# Swapping side chains on a nanobody against a CENP-V/GFA protein

The target is a CENP-V/GFA domain-containing protein from Pseudomonadota, and the sequence here may be just one domain of it. The site is made mostly of loops near its C-terminal end, where aromatic and acidic side chains lie close together.

Target sequence: MTRTHSASCLCGTVTVTLRGEPAARANCHCATCRDFYGTPVLSATAWPPEQVHVEGASATFPHPAKSMSRTYCASCGEIVFGTNRLGMRVVPNSLAARAHGGQLPGDLQPTMHLFYRHRVIDVVDALPKFLDGWDGPTLDDAS

Starting nanobody: DVQLQASGGGSVQAGGSLRLSCVASQNLSIFVNLGWYRQVPGSQRERVALILGSFASYAGSVEGRFTISRDNAKNSIYLQMNNLKPEDSAVYYCRATHRISYWGQGTQVTVSS

Predicted starting complex, target first:
Amino acid sequence: MTRTHSASCLCGTVTVTLRGEPAARANCHCATCRDFYGTPVLSATAWPPEQVHVEGASATFPHPAKSMSRTYCASCGEIVFGTNRLGMRVVPNSLAARAHGGQLPGDLQPTMHLFYRHRVIDVVDALPKFLDGWDGPTLDDAS
Amino acid sequence: DVQLQASGGGSVQAGGSLRLSCVASQNLSIFVNLGWYRQVPGSQRERVALILGSFASYAGSVEGRFTISRDNAKNSIYLQMNNLKPEDSAVYYCRATHRISYWGQGTQVTVSS
């Protein structure tokens, strides 16, 4: 059975439906995500675009310098997903958490921190803290 | 603690195949990523193939020729290497990351023309 998650923006105008498993589940500390999404850490899931269905009036803002964009509700302004340079849809965990009474479902929980080298806040948890991409070393590897 | 034991390397003629194995001392489910790297003397270790969840990623130079897989029941990760080329000659290391990265001891692959 293929698992499905459905979530809406704050005002309910835009609905995002996620089918199957995400390609990645992470807390991203990179400066680009911080600046583009307006958050010190972007907690999100990344999905092949064919696994993401979007309904409702939304608009897209392309990043001025990078091959990425963010899509937001045309009515309330909430970012519902972004598109990264690999073509993946990046869905902020806030949407899924709202759909589940403020609790992020277990199958969407982050498994790692990415680009921890560029962090603006320290996080104390048991997750691997990759200094850069997930194919590189963690903070603790360098100890 | 986690230990990884790599095996399956050897000598083969160009066009041949080899299958590398890596056995972990822990269930594979505890690892965020699993995969294979390779290194030639004097060069940096380079990514060959990694699994992140259900998603597999390959270096461009091996895509279509190499296949990474896992068998959770045997705590094992495999690299099927087909149509081998002399430039594939290297020491191959398996890697698994939980909180830190764990590395196998390496297994030598030598491809002769």

All structures and binding changes here are computed, with nothing measured in the lab. Residues are numbered sequentially along each chain, without an antibody numbering scheme.

At the start, the binder's CDR2 gathers around target Trp134, its framework meets target Asp135, and its CDR3 reaches target Asp140 and Asp141. Each round modifies the best design so far.

## Round 1: Ser57 to Asp

Is swapping Ser57 to Asp in the binder's CDR2 a help, a hindrance or neither? A help, by prediction, and the swap is kept.

Serine rests against target Trp134, whereas aspartate finds no lasting partner. Elsewhere, binder Val32 picks up target Phe130. These contacts do not readily explain the gain.

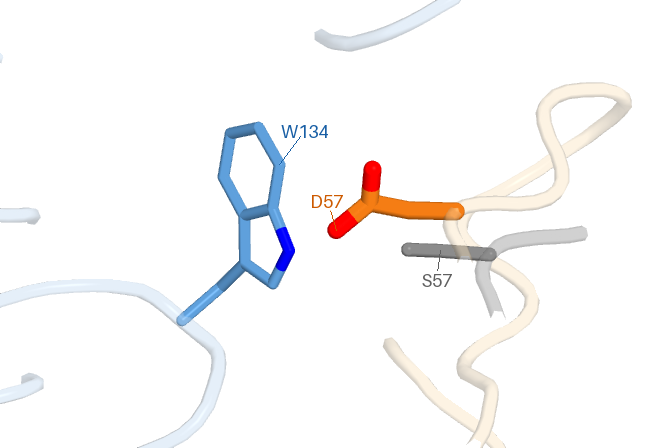
Ser57 to Asp near target Trp134, with the old side chain in grey, the new one in orange and the target in blue. Throughout, dashed lines are the polar contacts of just the one model drawn; the text counts only contacts that most of the models share.

## Round 2: Gly53 to Ser and Ile100 to Val

How do the binder swaps Gly53 to Ser in CDR2 and Ile100 to Val in CDR3 rate? Most likely beneficial, the prediction says, and both carry forward.

Ser53 grazes target Glu21 and Pro22, where glycine had no stable contact. Val100 sits against target Asp140, as the larger isoleucine did. Binder Phe55 now reaches target Trp134, and binder Asp57 hydrogen-bonds to it. A closer fit around that tryptophan may be the benefit, but neither swap can claim it alone.

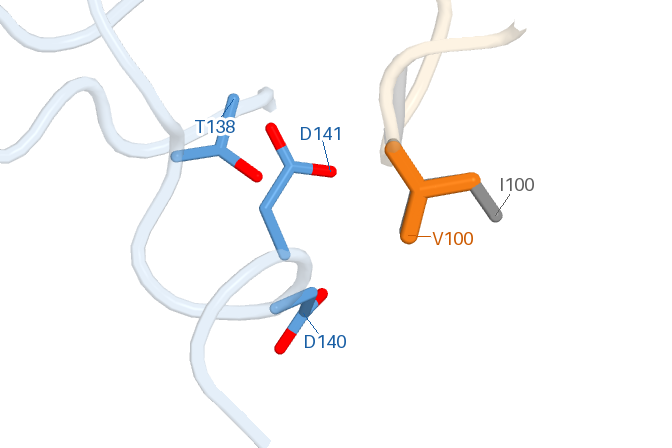
Ile100 to Val, with target Thr138, Asp140 and Asp141.

## Round 3: Ser101 to Gln

Does Ser101 to Gln in the binder's CDR3 favour binding or disfavour it? It is predicted to disfavour it, so serine stays.

Glutamine keeps serine's backbone and side-chain hydrogen bonds to target Asp141 and adds packing against that residue and target Pro137. However, binder Arg95 loses its salt bridge to Asp141, and hydrogen bonds vanish from binder Asp57 to target Trp134 and from binder Arg99 to target Asp125. The longer side chain may nudge the interface out of register.

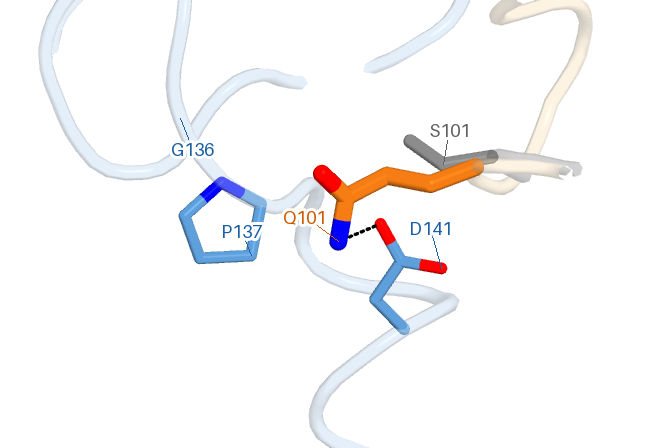
Ser101 to Gln, with target Gly136, Pro137 and Asp141.

## Round 4: Ser101 to Gly

Does changing binder Ser101 to Gly strengthen binding? No, predicted binding stays about the same, and the swap is set aside.

Glycine gives up the side-chain hydrogen bond to target Asp141 but keeps the backbone one. Serine's hydroxyl therefore seems dispensable.

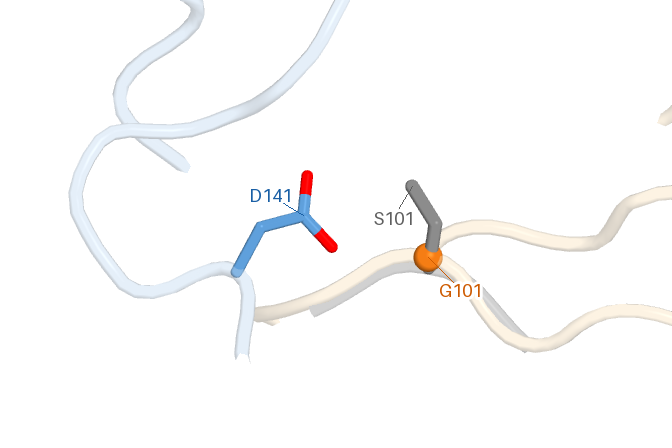
Ser101 to Gly beside target Asp141.

## Round 5: Leu50 to Asn

What is the verdict on Leu50 to Asn in the binder's CDR2? A hindrance to modelled binding, so leucine remains.

Leucine lies against target Trp134 and Asp135, while asparagine reaches only the tryptophan. Binder Phe55 also trades target Met88 and Trp134 for Pro22 and Pro48, and binder Asp57 loses its hydrogen bond to Trp134. A polar amide is probably a poor replacement for leucine's hydrophobic surface beside an aromatic ring.

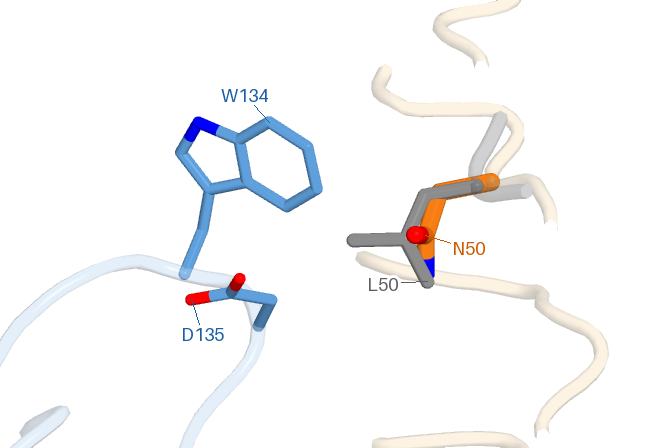
Leu50 to Asn, with target Trp134 and Asp135.

## Round 6: Asn33 to Val

How does Asn33 to Val rate as a change to the binder's CDR1? Most likely beneficial, as computed, and it joins the best design so far.

Asparagine hydrogen-bonds to the backbone of target Trp134. Valine instead settles against target Phe130, which binder Val32 releases. A nonpolar contact with that ring may be worth more than the hydrogen bond, since an amide pays a price for shedding its water.

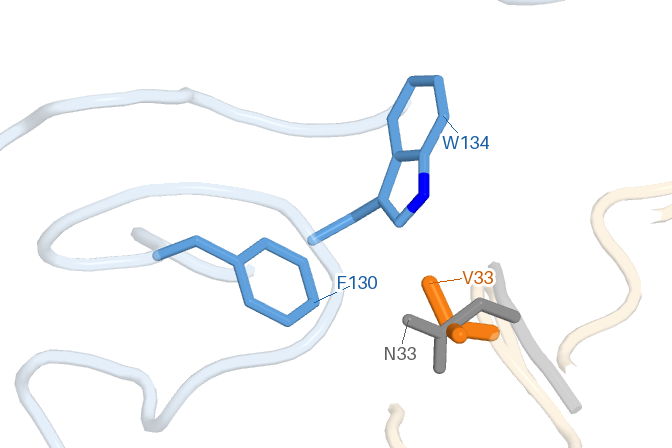
Asn33 to Val, with target Phe130 and Trp134.

## Round 7: Phe55 to Val

Is binding favoured or disfavoured by Phe55 to Val in the binder's CDR2? Disfavoured, according to the prediction, and the swap is dropped.

Phenylalanine spans target Ala23, Met88 and Trp134, but valine holds only Ala23. Both side chains are hydrophobic, so the ring's reach is probably what matters.

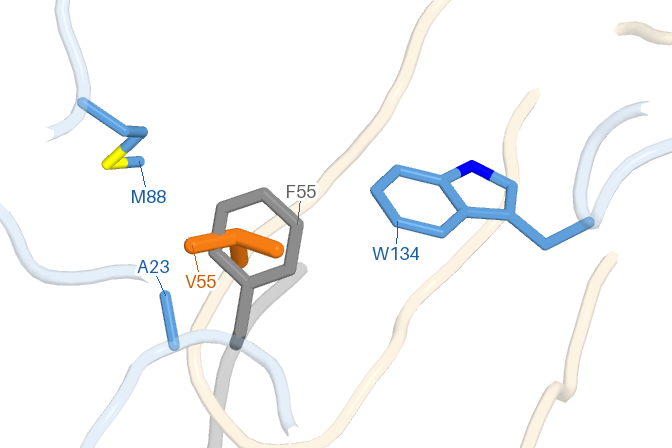
Phe55 to Val, with target Ala23, Met88 and Trp134.

## Round 8: Ser54 to Phe and Asp57 to Ile

Do Ser54 to Phe and Asp57 to Ile, both in the binder's CDR2, strengthen binding? No, binding is expected to weaken, and neither is kept.

Ser54 only brushes target Glu21, while phenylalanine covers target Glu21, Pro22, Ala23 and Pro48. Ile57 still touches target Trp134 but cannot make aspartate's hydrogen bond, and binder Phe55 slips off that tryptophan. The added packing may fail to repay those losses, though the effects of the swaps cannot be separated.

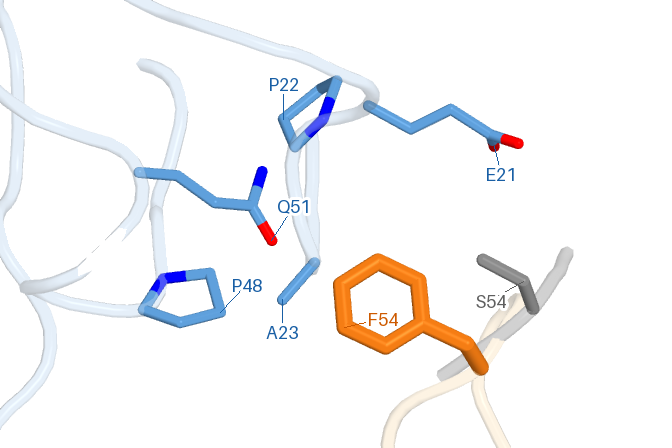
Ser54 to Phe, with target Glu21, Pro22, Ala23, Pro48 and Gln51.

## Round 9: Asp57 to Lys and Ser101 to Thr

Are the binder swaps Asp57 to Lys and Ser101 to Thr a help, a hindrance or neither? A large predicted hindrance, so both are discarded.

Lys57 leans on target Trp134 without aspartate's hydrogen bond. Thr101 preserves serine's bonds to target Asp141, yet binder Arg95 loses its salt bridge there. The charge reversal, threonine's extra methyl group or both could be responsible.

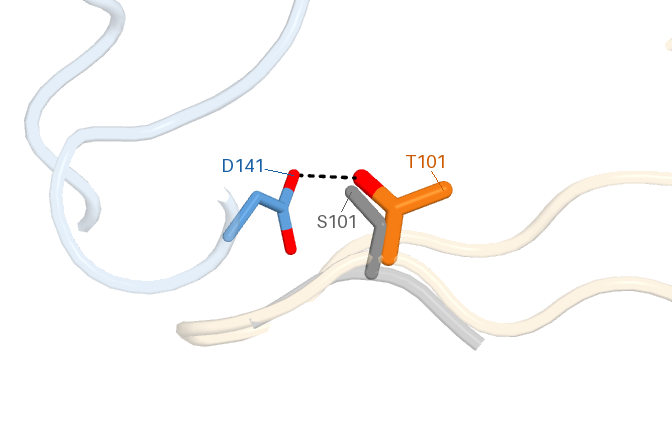
Ser101 to Thr beside target Asp141.

## Round 10: His98 to Tyr

How should we rate His98 to Tyr in the binder's CDR3? Most likely neutral for computed binding, so histidine stays.

Either ring merely skims target Pro128. Binder Val32 regains target Phe130 to no clear effect. This position seems too peripheral for the choice of ring to matter.

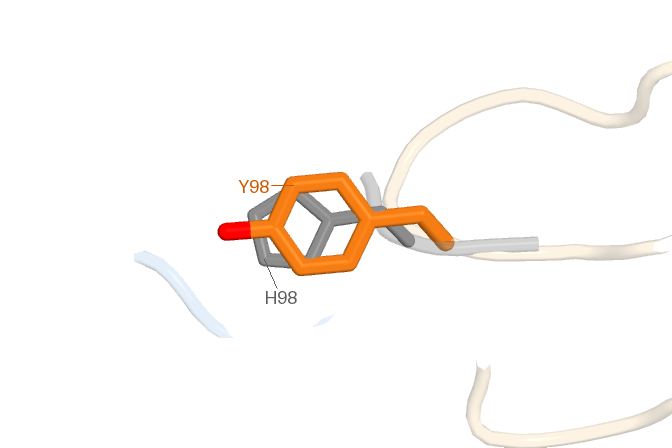
His98 to Tyr, with no target residue near enough to be drawn.

## Round 11: Leu52 to Met and Asp57 to Val

Do Leu52 to Met and Asp57 to Val in the binder's CDR2 favour or disfavour binding? They strongly disfavour it in the prediction, and neither goes forward.

Methionine touches target Met112 and Trp134, just as leucine does. Val57 stays against Trp134 but forfeits the hydrogen bond, and binder Arg47 stops packing against target Asp135. The missing bond and methionine's greater flexibility are both plausible costs, but this pairing cannot tell them apart.

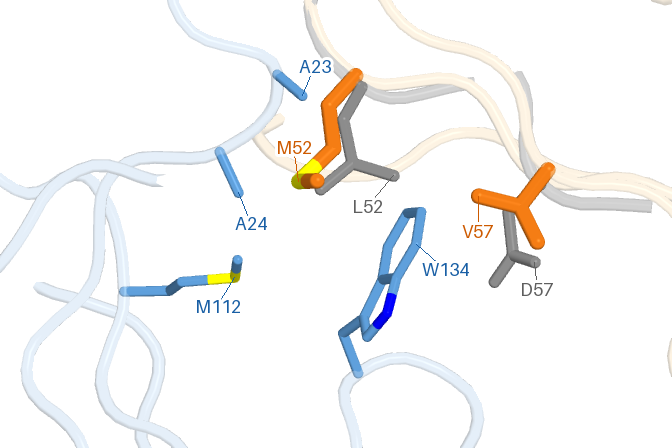
Leu52 to Met and Asp57 to Val, with target Ala23, Ala24, Met112 and Trp134.

## Round 12: Ser54 to Asp

Does binding get stronger with binder Ser54 to Asp? No, modelled binding is about level, and serine is retained.

Both side chains make only glancing contact with target Glu21. Neighbouring acids might repel, but these apparently meet too loosely for that to count.

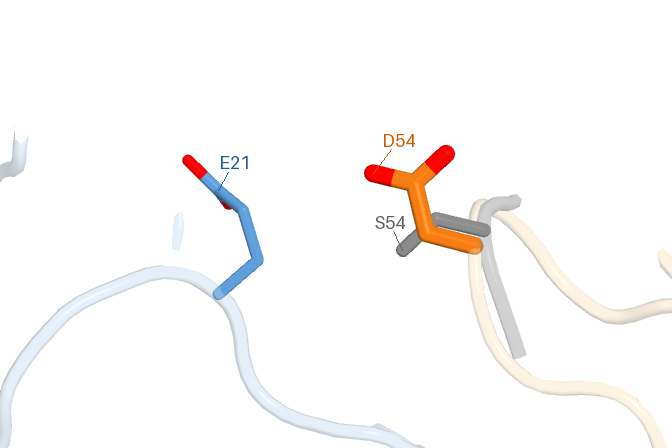
Ser54 to Asp near target Glu21.

## Round 13: Leu50 to Ile and Ser54 to Pro

What is the verdict on Leu50 to Ile with Ser54 to Pro in the binder's CDR2? A major hindrance to predicted binding, leaving the best design so far unchanged.

Ile50 keeps target Trp134 but loses Asp135, while Pro54 presses more closely on target Glu21 than serine did. Binder Phe55 loses its packing with Trp134, and binder Asp57 its hydrogen bond. The same losses follow Leu50 to Asn, hinting that leucine's shape matters, although proline could also distort the loop.

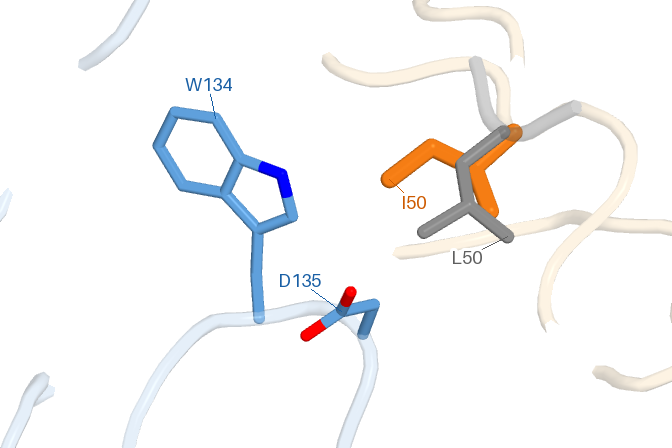
Leu50 to Ile, with target Trp134 and Asp135.

## Round 14: Ser101 to Asn

How does binder Ser101 to Asn rate? Most likely neutral, by prediction, and it is not adopted.

Asparagine retains serine's hydrogen bonds to target Asp141, packs against it and bonds to the backbone of target Gly136. Binder Arg95 loses its links to both residues and turns to the backbone of target Trp134. The gains and losses appear to cancel.

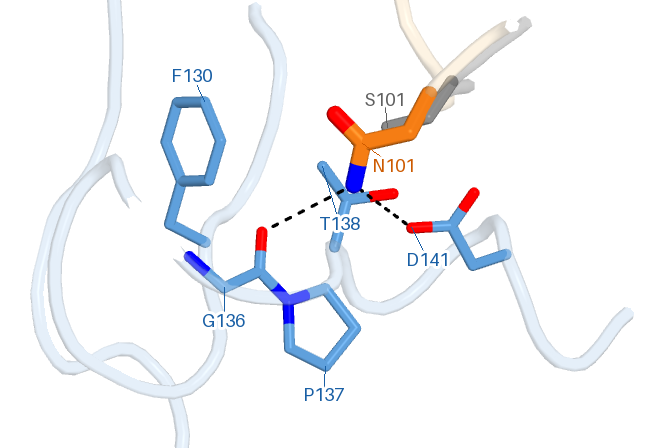
Ser101 to Asn, with target Phe130, Gly136, Pro137, Thr138 and Asp141.

## Round 15: Ser101 to Phe

Does binder Ser101 to Phe favour binding or disfavour it? It disfavours computed binding, so serine stays again.

The ring lies against target Pro137 and Asp141, and of serine's hydrogen bonds only the backbone one survives. Binder Arg95 loses its links to target Gly136 and Asp141. Like glutamine, phenylalanine extends to Pro137, which suggests that large side chains crowd this spot.

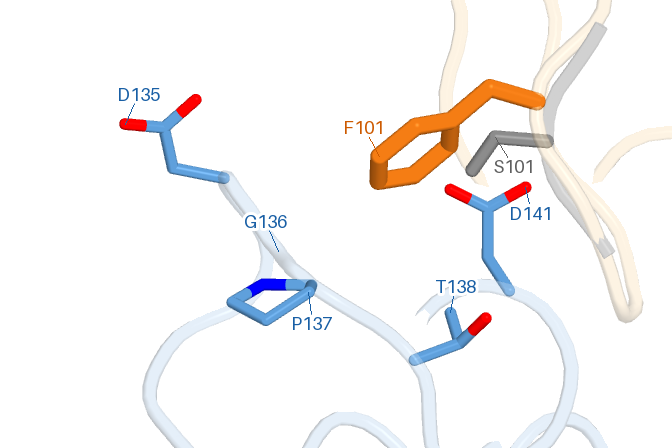
Ser101 to Phe, with target Asp135, Gly136, Pro137, Thr138 and Asp141.

## Round 16: Arg99 to Lys

Does Arg99 to Lys in the binder's CDR3 strengthen binding? No, it is expected to stay much the same, and arginine remains.

Arginine hydrogen-bonds to the backbones of target Asp125 and Ala126 and forms a salt bridge with target Asp140. Lysine keeps the Asp125 bond and still touches Asp140, but loses the Ala126 bond and the bridge. Both sit near the target's positive Lys129. The salt bridge seems to add little.

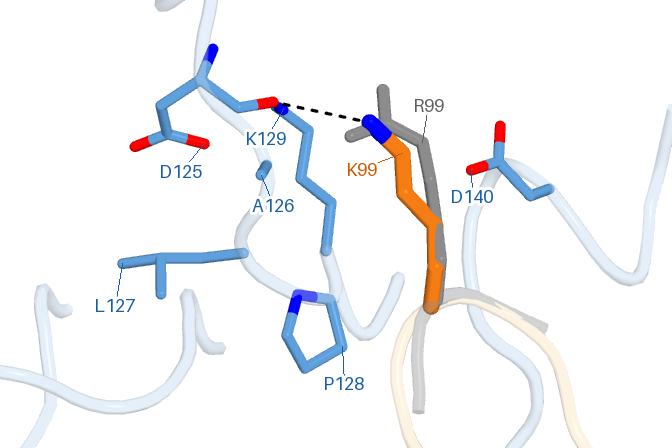
Arg99 to Lys, with target Asp125 through Lys129 and Asp140.

## Round 17: Arg99 to Phe

Is binder Arg99 to Phe a help, a hindrance or neither? Neither, really, in the prediction, so the swap is left out.

Phenylalanine exchanges arginine's polar side-chain contacts for packing along target Ala126, Leu127 and Pro128, while the backbone hydrogen bond to target Thr138 persists. That packing, plus relief from the like charge of target Lys129, may offset what is lost.

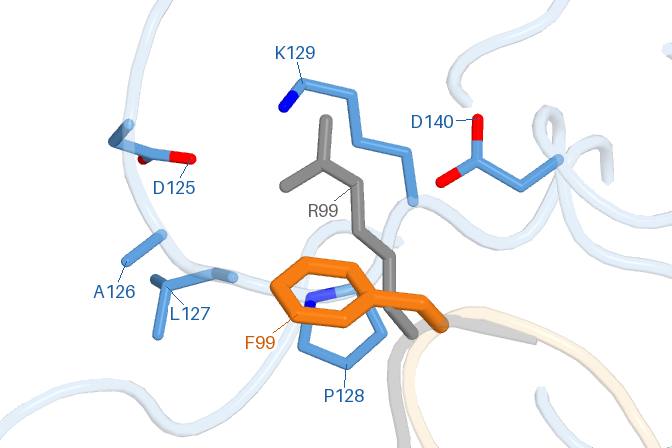
Arg99 to Phe, with target Asp125 through Lys129 and Asp140.

## The final design

The best design overall emerges from round 6 and carries Asn33 to Val, Gly53 to Ser, Ser57 to Asp and Ile100 to Val. It is predicted to bind far better than the starting nanobody, and its interface is modelled with confidence.

Final sequence: DVQLQASGGGSVQAGGSLRLSCVASQNLSIFVVLGWYRQVPGSQRERVALILSSFADYAGSVEGRFTISRDNAKNSIYLQMNNLKPEDSAVYYCRATHRVSYWGQGTQVTVSS

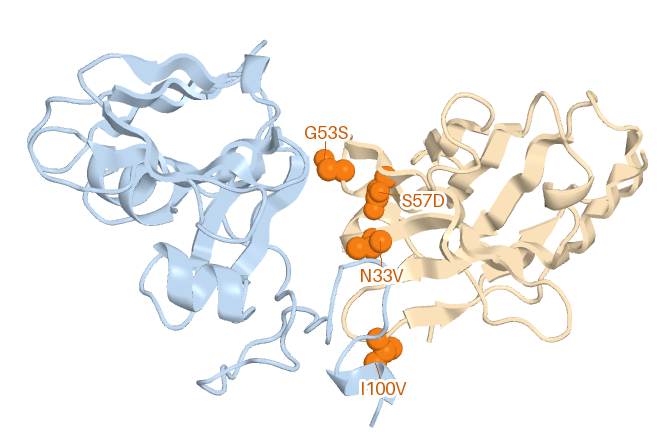
The whole final complex, with the target in pale blue, the binder in pale orange and side chains that differ from the start as orange spheres.

## What this target wants from a binder

The predictions favour a well-fitted hydrophobic cradle around target Trp134, formed by binder Leu50, Leu52 and the large ring of Phe55. They also favour aspartate at binder position 57, which ends up hydrogen-bonded to that tryptophan. Every design replacing this aspartate fares worse, though each carries a second swap. At binder position 33, a small nonpolar side chain facing target Phe130 is preferred.

The target's acids meet binder arginines, with Arg47 at target Asp135 and Arg95 at target Asp141, although neither arginine is tested directly. Binder position 101 suits a compact residue such as serine, glycine or asparagine, with its backbone bonded to Asp141. Binder positions 54, 98 and 99 tolerate the single swaps tried.

For predicted binding, avoid shrinking binder Phe55, making binder Leu50 polar or putting a long or bulky side chain at binder position 101. Be wary, too, of extra contacts that come at the expense of the fit around target Trp134.